An arginine stood out from the middle of a helix on the target, a DUF1320 domain-containing protein from Hyphomicrobiales. It ended a row of three arginines, with exposed hydrophobic residues and acidic side chains nearby. A 64-residue minibinder laid its two helices against this surface. All structures and binding effects described here were predicted computationally, and none is an experimental result.

Target sequence: MYASLADMVERYGEVELLRLSVIDGPTPEDIADLRVEARVSRAIATAGDIVDSYLRKRYSTPLATPPASIVEATCVLARHWLSTSGSVNPSDSVTTAVAQTRAWLGRIATGDVTIEGLAPVAQSAAARVSDRPKIYEPGAGGMW

Starting binder sequence: SEREDMRATRIEHIMNDIAFIAKVLKKAKNADPEELDIVREALSDALDALEDNIEKLEAVLASA

Modelled complex:
Amino acid sequence: MYASLADMVERYGEVELLRLSVIDGPTPEDIADLRVEARVSRAIATAGDIVDSYLRKRYSTPLATPPASIVEATCVLARHWLSTSGSVNPSDSVTTAVAQTRAWLGRIATGDVTIEGLAPVAQSAAARVSDRPKIYEPGAGGMW
Amino acid sequence: SEREDMRATRIEHIMNDIAFIAKVLKKAKNADPEELDIVREALSDALDALEDNIEKLEAVLASA
């Protein structure tokens, strides 16, 4: 796992995580925390698997010491998973952040971007049909 | 190897799921009736995560 519950609380706040964990009305704090932990930990694990699906094109996974950029990417994907797996629809800003995060991970997978301080491993690029990924500025809000 | 890395990842996730299920069950032991719905949902999520990780581990092992 590249992120922790503490990382999610720091990034989004407890109130947002309670809402995303579908906690309605008064609930004892220790039981509310249990539900938050269950939902958020599952989201973080799912997001880490998504991140690894990109990274293992170029890196040995899981990363032993994930850099802050990977922790942030994991948090963004986990937050989105919580929205889509619950009764809460993701906002446009959440959807945009996910699209930007996936685009960045894709550039790591193609080798257009490298993770500083980590040595890539030799990797087969068996499905390569173009020589290099595009080197474009991301479109403002219009990236898919 | 990548396959060894994937196996280790699934086992680590399974161990975490088991530890959390134990935590949920400890809470369930003394939960009030009004708390049981939330505890059951947490347990259901934890069991779903465990099942998913077992399936992923089986897939990794079957490719050996």

Each trial mutated the binder from the baseline, meaning the best design up to that point. Trial 1 combined p.Ile38Trp + p.Asp45Gln in the second helix, where Ile38 had rested against target Ile31 and Arg35, and Asp45 had formed salt bridges with target Arg35 and Arg39. Computed binding went down, and the variant could not be placed reliably. Lost charge pairing or the bulky indole may have been responsible.

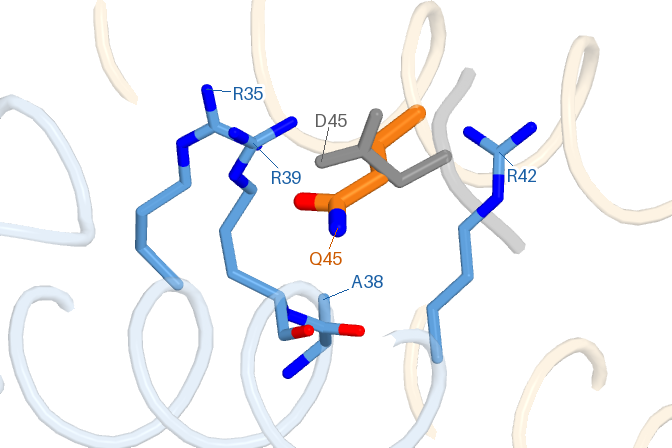
Binder p.Asp45Gln overlaid on the baseline pose near target Arg35, Arg39 and Arg42, with the old side chain gray, the new one orange and target residues blue. In every panel, a dashed line is a polar contact in that particular model; the text goes by what most predictions agree on, which may be fewer bonds.

Trial 2 made p.Phe20His + p.Val24Ser + p.Val39Ile + p.Ala42Leu. Phe20, Val24 and Ala42 had all touched target Leu34, with Phe20 also reaching Glu37 and Ala38, while Val39 had only grazed Ile31 and Leu34. Predicted affinity fell sharply. No dependable pose emerged, but the polar replacements plausibly stripped hydrophobic cover from target Leu34.

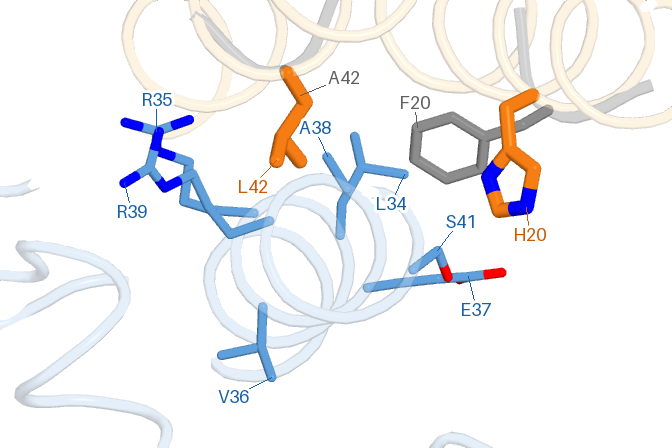
Overlay of p.Phe20His + p.Ala42Leu near target Leu34, Glu37 and Ala38.

In trial 3, p.Asp45Gly + p.Lys56Met replaced the partner of target Arg35 and Arg39 and a partner of target Asp49. Predicted binding was reduced, leaving the new contacts uncertain. Neither replacement could form a salt bridge, and glycine may also have loosened the helix.

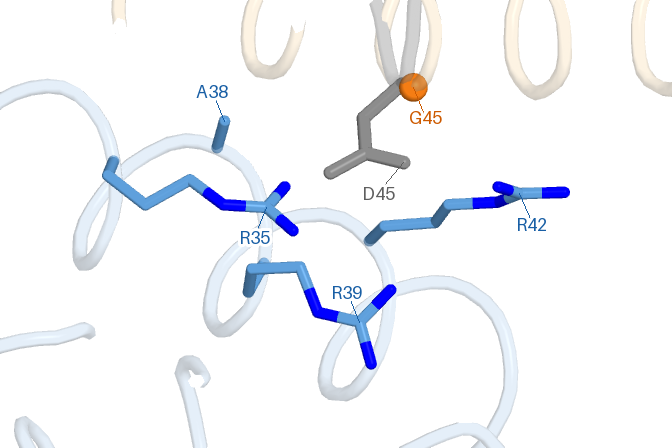
Overlay of p.Asp45Gly near target Arg35, Arg39 and Arg42.

Trial 4, p.Glu2Gln + p.Lys56Asn, changed residues near the binder's ends that had paired with target Arg56 and Asp49, respectively. Computed binding went down steeply, with no trustworthy pose. The loss of binder Lys56, shared with trial 3, suggested that its charge mattered, though neither trial isolated it.

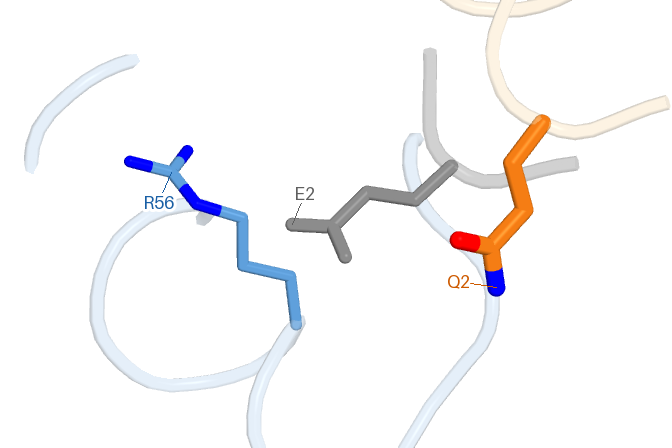
Overlay of p.Glu2Gln beside target Arg56.

Trial 5 placed p.Asp5Val + p.Val24Glu in the first helix, where Asp5 had touched target Thr61 and Val24 target Leu34. A large fall in predicted affinity followed. The arrangement was unresolved, but a carboxylate would probably have been a poor neighbour for that leucine.

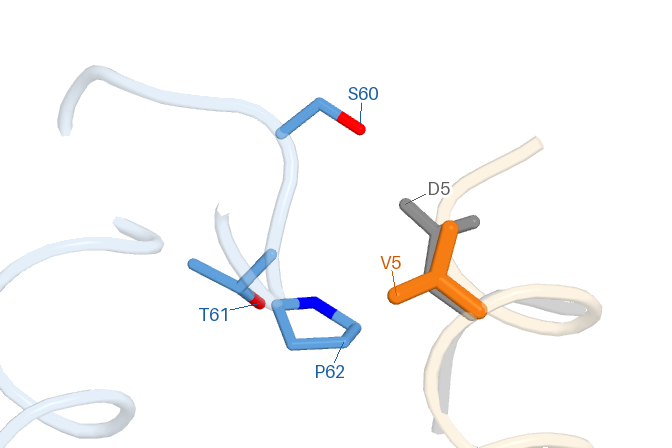
Overlay of p.Asp5Val near target Ser60, Thr61 and Pro62.

Trial 6 tested p.Lys27Glu + p.Glu41Leu. Lys27 had paired with target Asp30 and leaned on Leu34, while Glu41 had paired with target Arg35. Predicted binding was greatly reduced, and no firm contacts could be assigned. The charge reversal likely turned one attraction into repulsion while the leucine removed another.

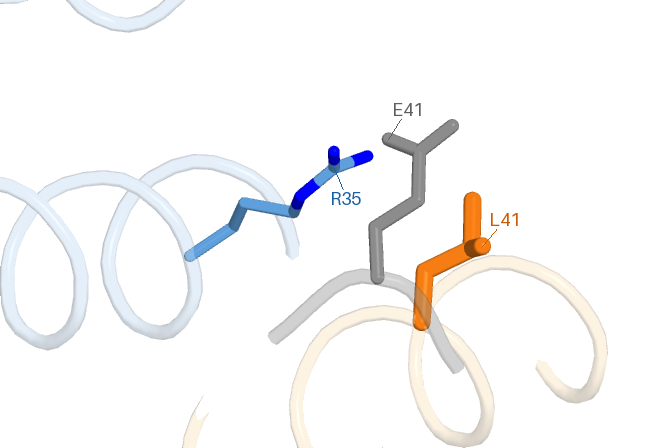
Binder p.Glu41Leu beside target Arg35.

Trial 7 introduced p.Phe20Pro + p.Asp45Glu + p.Asp48Glu + p.Lys56Ala. Phe20 had covered the patch around target Leu34, the two aspartates had engaged the target's arginine row, and Lys56 had paired with target Asp49. Computed binding dropped far, without a reliable pose. Proline, which lacks the backbone NH needed within a helix, was one suspect among several.

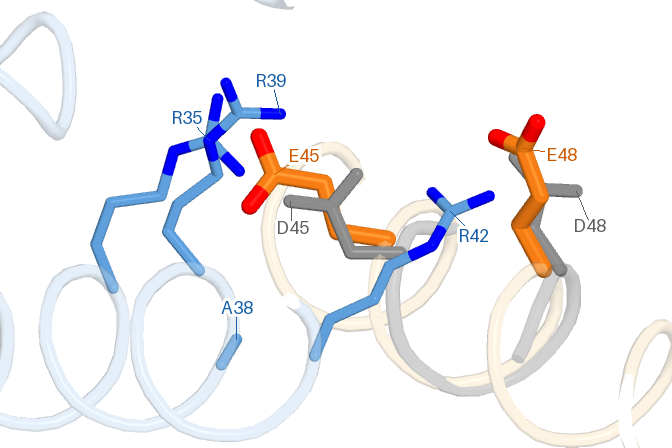
Overlay of p.Asp45Glu + p.Asp48Glu near target Arg35, Arg39 and Arg42.

Trial 8 comprised p.Asp5Leu + p.Glu35Phe + p.Glu41Ala + p.Asp45Thr. Asp5 had touched target Thr61, and Glu35 had met target Pro28 and Ile31, close to the like-charged Asp30. Glu41 and Asp45 had both paired with target Arg35, the latter also with Arg39. Predicted affinity fell heavily and the placement became doubtful. Added hydrophobicity apparently could not replace acids facing the arginines.

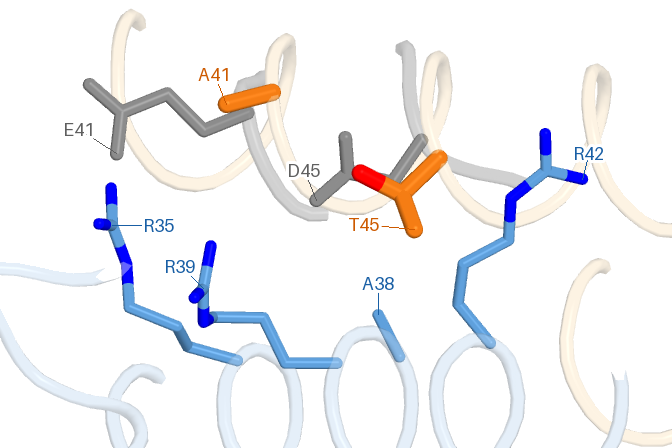
Binder p.Glu41Ala + p.Asp45Thr near target Arg35, Arg39 and Arg42.

Trial 9 paired p.Phe20Leu + p.Ala49Val. Phe20 had lain against target Leu34, Glu37 and Ala38, and Ala49 against target Arg42. Predicted binding improved, and both mutations entered the baseline. Leu20 kept target Glu37 and Ala38, while Val49 reached target Met1, Ser41 and Arg42.

The binder also shifted. Its Asp45 settled against target Ala38 and Arg42, now pairing with Arg39 and Arg42, and its Asp52 came close to the like-charged target Asp49. Binder Arg10 lost its bridge to that aspartate, and binder Ala42 left target Leu34. A smaller side chain on one helix and a larger one on the other may have let the pair seat more snugly.

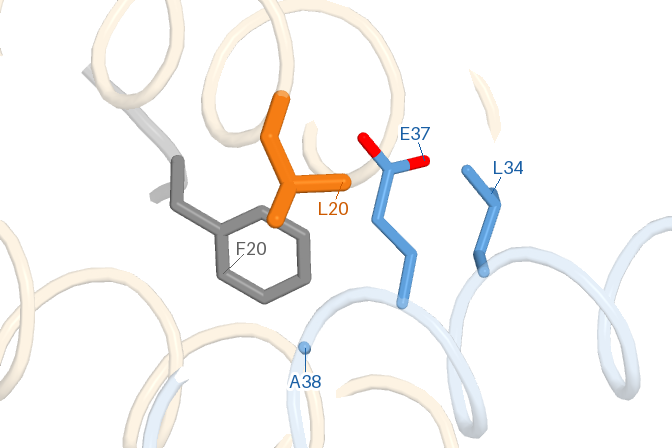
Binder p.Phe20Leu near target Leu34, Glu37 and Ala38.

Trial 10 applied p.Asp45Glu + p.Ala46Tyr. Asp45 had bridged target Arg39 and Arg42, and Ala46 had just brushed target Ala38. Computed binding went down markedly, and no clear pose remained. Two longer side chains may have crowded a place where the helices ran close.

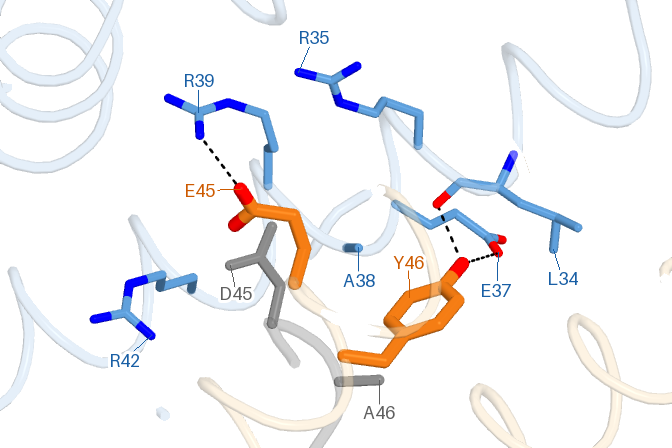
Binder p.Asp45Glu + p.Ala46Tyr near target Ala38, Arg39 and Arg42.

Trial 11 made p.Lys23Glu + p.Glu41Asp + p.Val49Glu + p.Asn53Gly. Lys23 had touched target Leu34, Glu41 had paired with target Arg35, and Val49 had contacted target Met1, Ser41 and Arg42, with Asn53 skimming Met1. Predicted binding was much reduced. No settled structure was available to explain why, though a new acid near target Glu37 and the loss of valine packing were plausible costs.

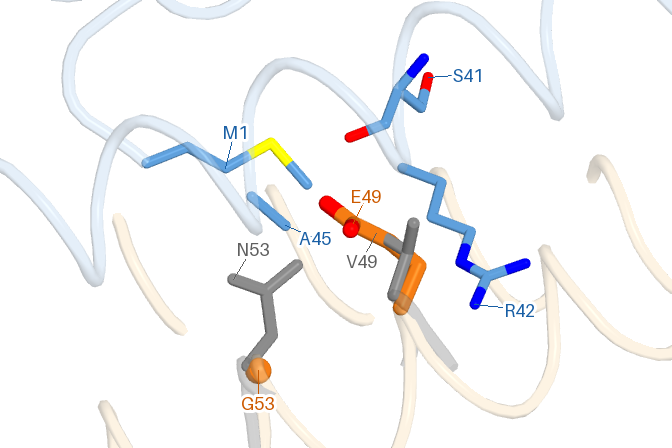
Overlay of p.Val49Glu + p.Asn53Gly near target Met1, Ser41 and Arg42.

In trial 12, p.Leu20Asp + p.Asp48Trp replaced the leucine lying on target Glu37 and Ala38 and an aspartate paired with target Arg42. Predicted affinity fell a long way, with the pose in doubt. Target Glu37 probably repelled the new aspartate, and tryptophan could not preserve the salt bridge.

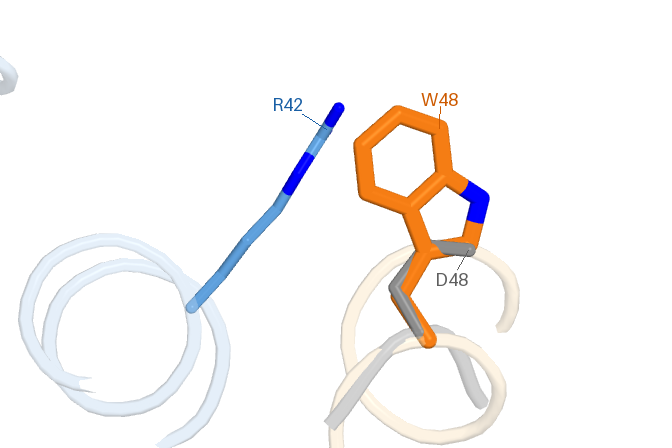
Overlay of p.Asp48Trp beside target Arg42.

Trial 13 tested p.Met6Gln + p.Ile38Gln. Met6 had touched target Ala64, and Ile38 target Ile31 and Arg35. Computed binding went up, so both were kept. Gln6 rested on target Pro62, while Gln38 retained the isoleucine's partners, added target Thr27 and hydrogen-bonded to Arg35. A flexible chain with a polar tip seemed to suit this partly charged surface.

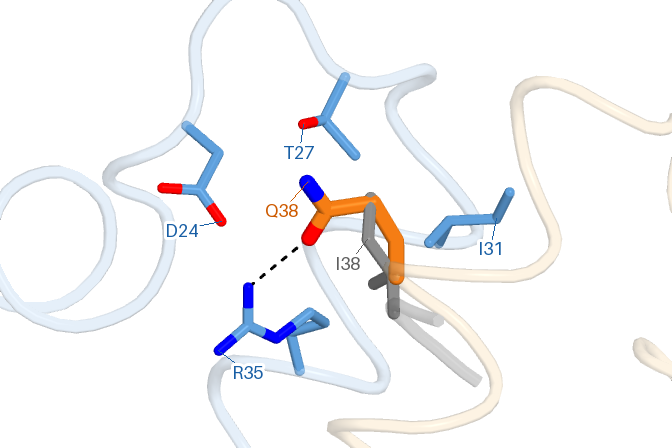
Binder p.Ile38Gln near target Thr27, Ile31 and Arg35.

Trial 14, p.Asp45Glu + p.Asp48Asn, altered both aspartates paired with target Arg42, of which Asp45 had also held target Arg39. The result was a steep fall in predicted affinity and no credible pose. Glutamate at binder position 45 had again accompanied a large loss, suggesting that length mattered as well as charge, although neutralizing position 48 could also have contributed.

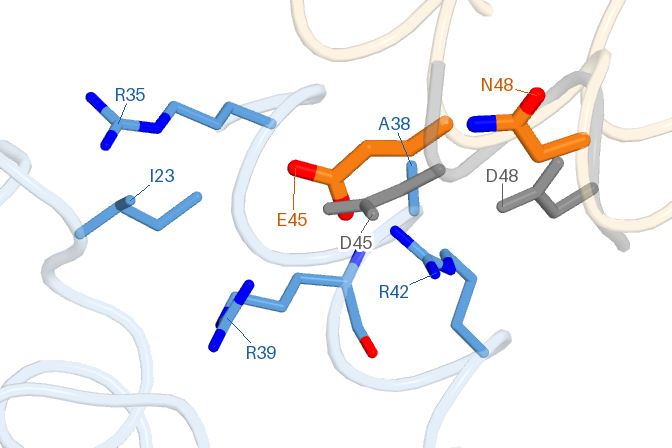
Binder p.Asp45Glu + p.Asp48Asn near target Ala38, Arg39 and Arg42.

Trial 15 combined p.Lys23Arg + p.Asp52Asn. In this baseline Lys23 had paired with target Glu37, and binder Asp52 had sat near target Asp49. Predicted affinity rose, and the pair was carried forward. Arg23 kept the bridge and touched target Leu34, Asn52 met target Ala45 and hydrogen-bonded to Asp49, and binder Gln6 gained contact with target Ala64. The amide likely exchanged a repulsion for an attraction at almost the same size, though the arginine may have shared the credit.

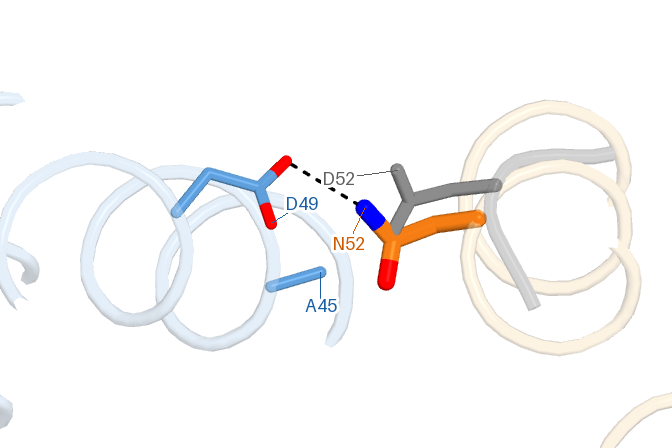
Binder p.Asp52Asn near target Ala45 and Asp49.

Trial 16 introduced p.Glu2Tyr + p.Arg10Leu + p.Gln38Glu + p.Asp48Glu. By then Glu2 had scarcely reached target Ala64, Arg10 had rested on target Pro62, Gln38 had touched target Thr27 and Arg35, and Asp48 had paired with target Arg42. Predicted binding improved, and all four joined the baseline.

Tyr2 lay against target Ser60 and Ala64, hydrogen-bonding to the latter's backbone, and Leu10 kept the proline contact. Glu38 touched target Ile31 and formed a salt bridge with Arg35, whereas Glu48 stayed against target Arg42 without one. Binder Gln6 traded its Ala64 contact for a hydrogen bond to target Ser60, binder Thr9 bonded to the target's Ala64 backbone, and binder Lys56 gained a bridge to target Asp52. Binder Val24 left target Leu34. The added loop contacts and charge pairs may together have outweighed the losses.

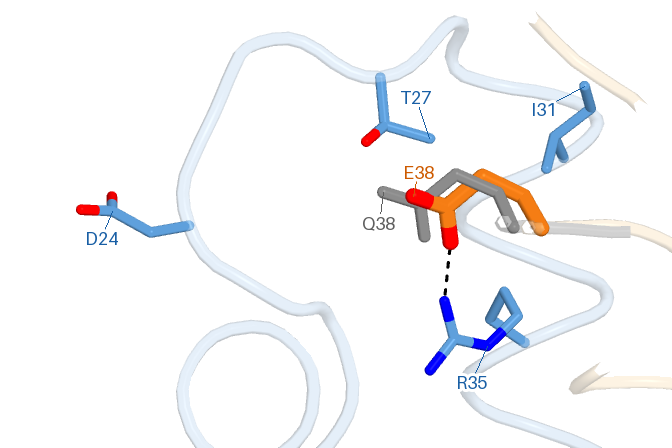
Binder p.Gln38Glu near target Thr27, Ile31 and Arg35.

Trial 17 made p.Gln6Asn + p.Leu20Tyr. Gln6 had hydrogen-bonded to target Ser60 and the Pro62 backbone, and Leu20 had lain on target Glu37 and Ala38. Computed binding went down sharply, leaving no secure placement. Asparagine may have been too short to reach the loop, and tyrosine too bulky for the leucine's place.

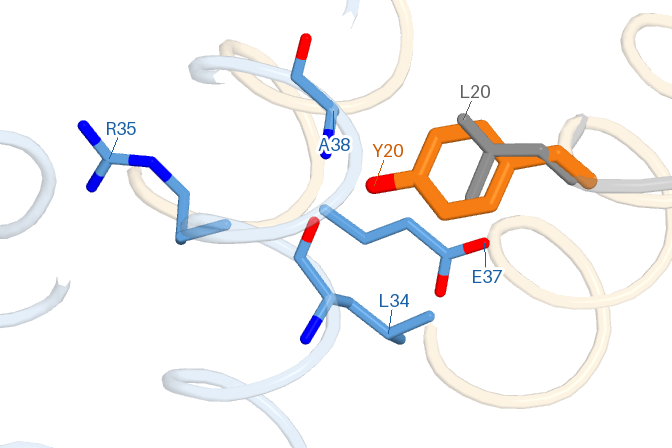
Overlay of p.Leu20Tyr near target Leu34, Glu37 and Ala38.

The best design was that of trial 16, with predicted binding far above that of the start.

Final binder sequence: SYREDQRATLIEHIMNDIALIARVLKKAKNADPEELDEVREALSDALEVLENNIEKLEAVLASA

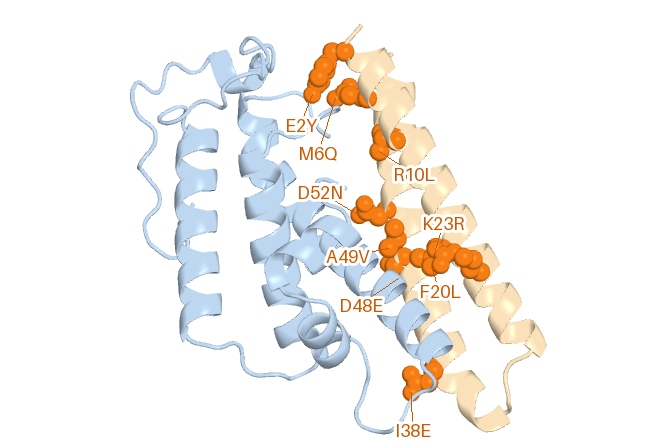
The final complex, with the target pale blue, the binder pale orange and side chains that differ from the start as orange spheres.

Overall, the predictions favored an acidic second helix facing target Arg35, Arg39 and Arg42, with a short aspartate at binder position 45 and glutamates at 38, 41 and 48. They favored moderate aliphatic side chains at binder positions 20 and 49, against target Ala38 and Ser41. The target's acids were best met by binder Arg23 at Glu37, Lys27 at Asp30, and Lys56 with neutral Asn52 at Asp49. Binder Tyr2, Gln6, Thr9 and Leu10 supplied packing and hydrogen bonds along the target loop from Ser60 to Ala64.

The predictions disfavored designs that replaced binder Asp45, neutralized Lys56, put acids at 20, 23, 24, 27 or 49, added large aromatics at 38, 46 or 48, or placed proline or glycine within a helix. Because every trial combined mutations, these preferences remained inferences about individual positions.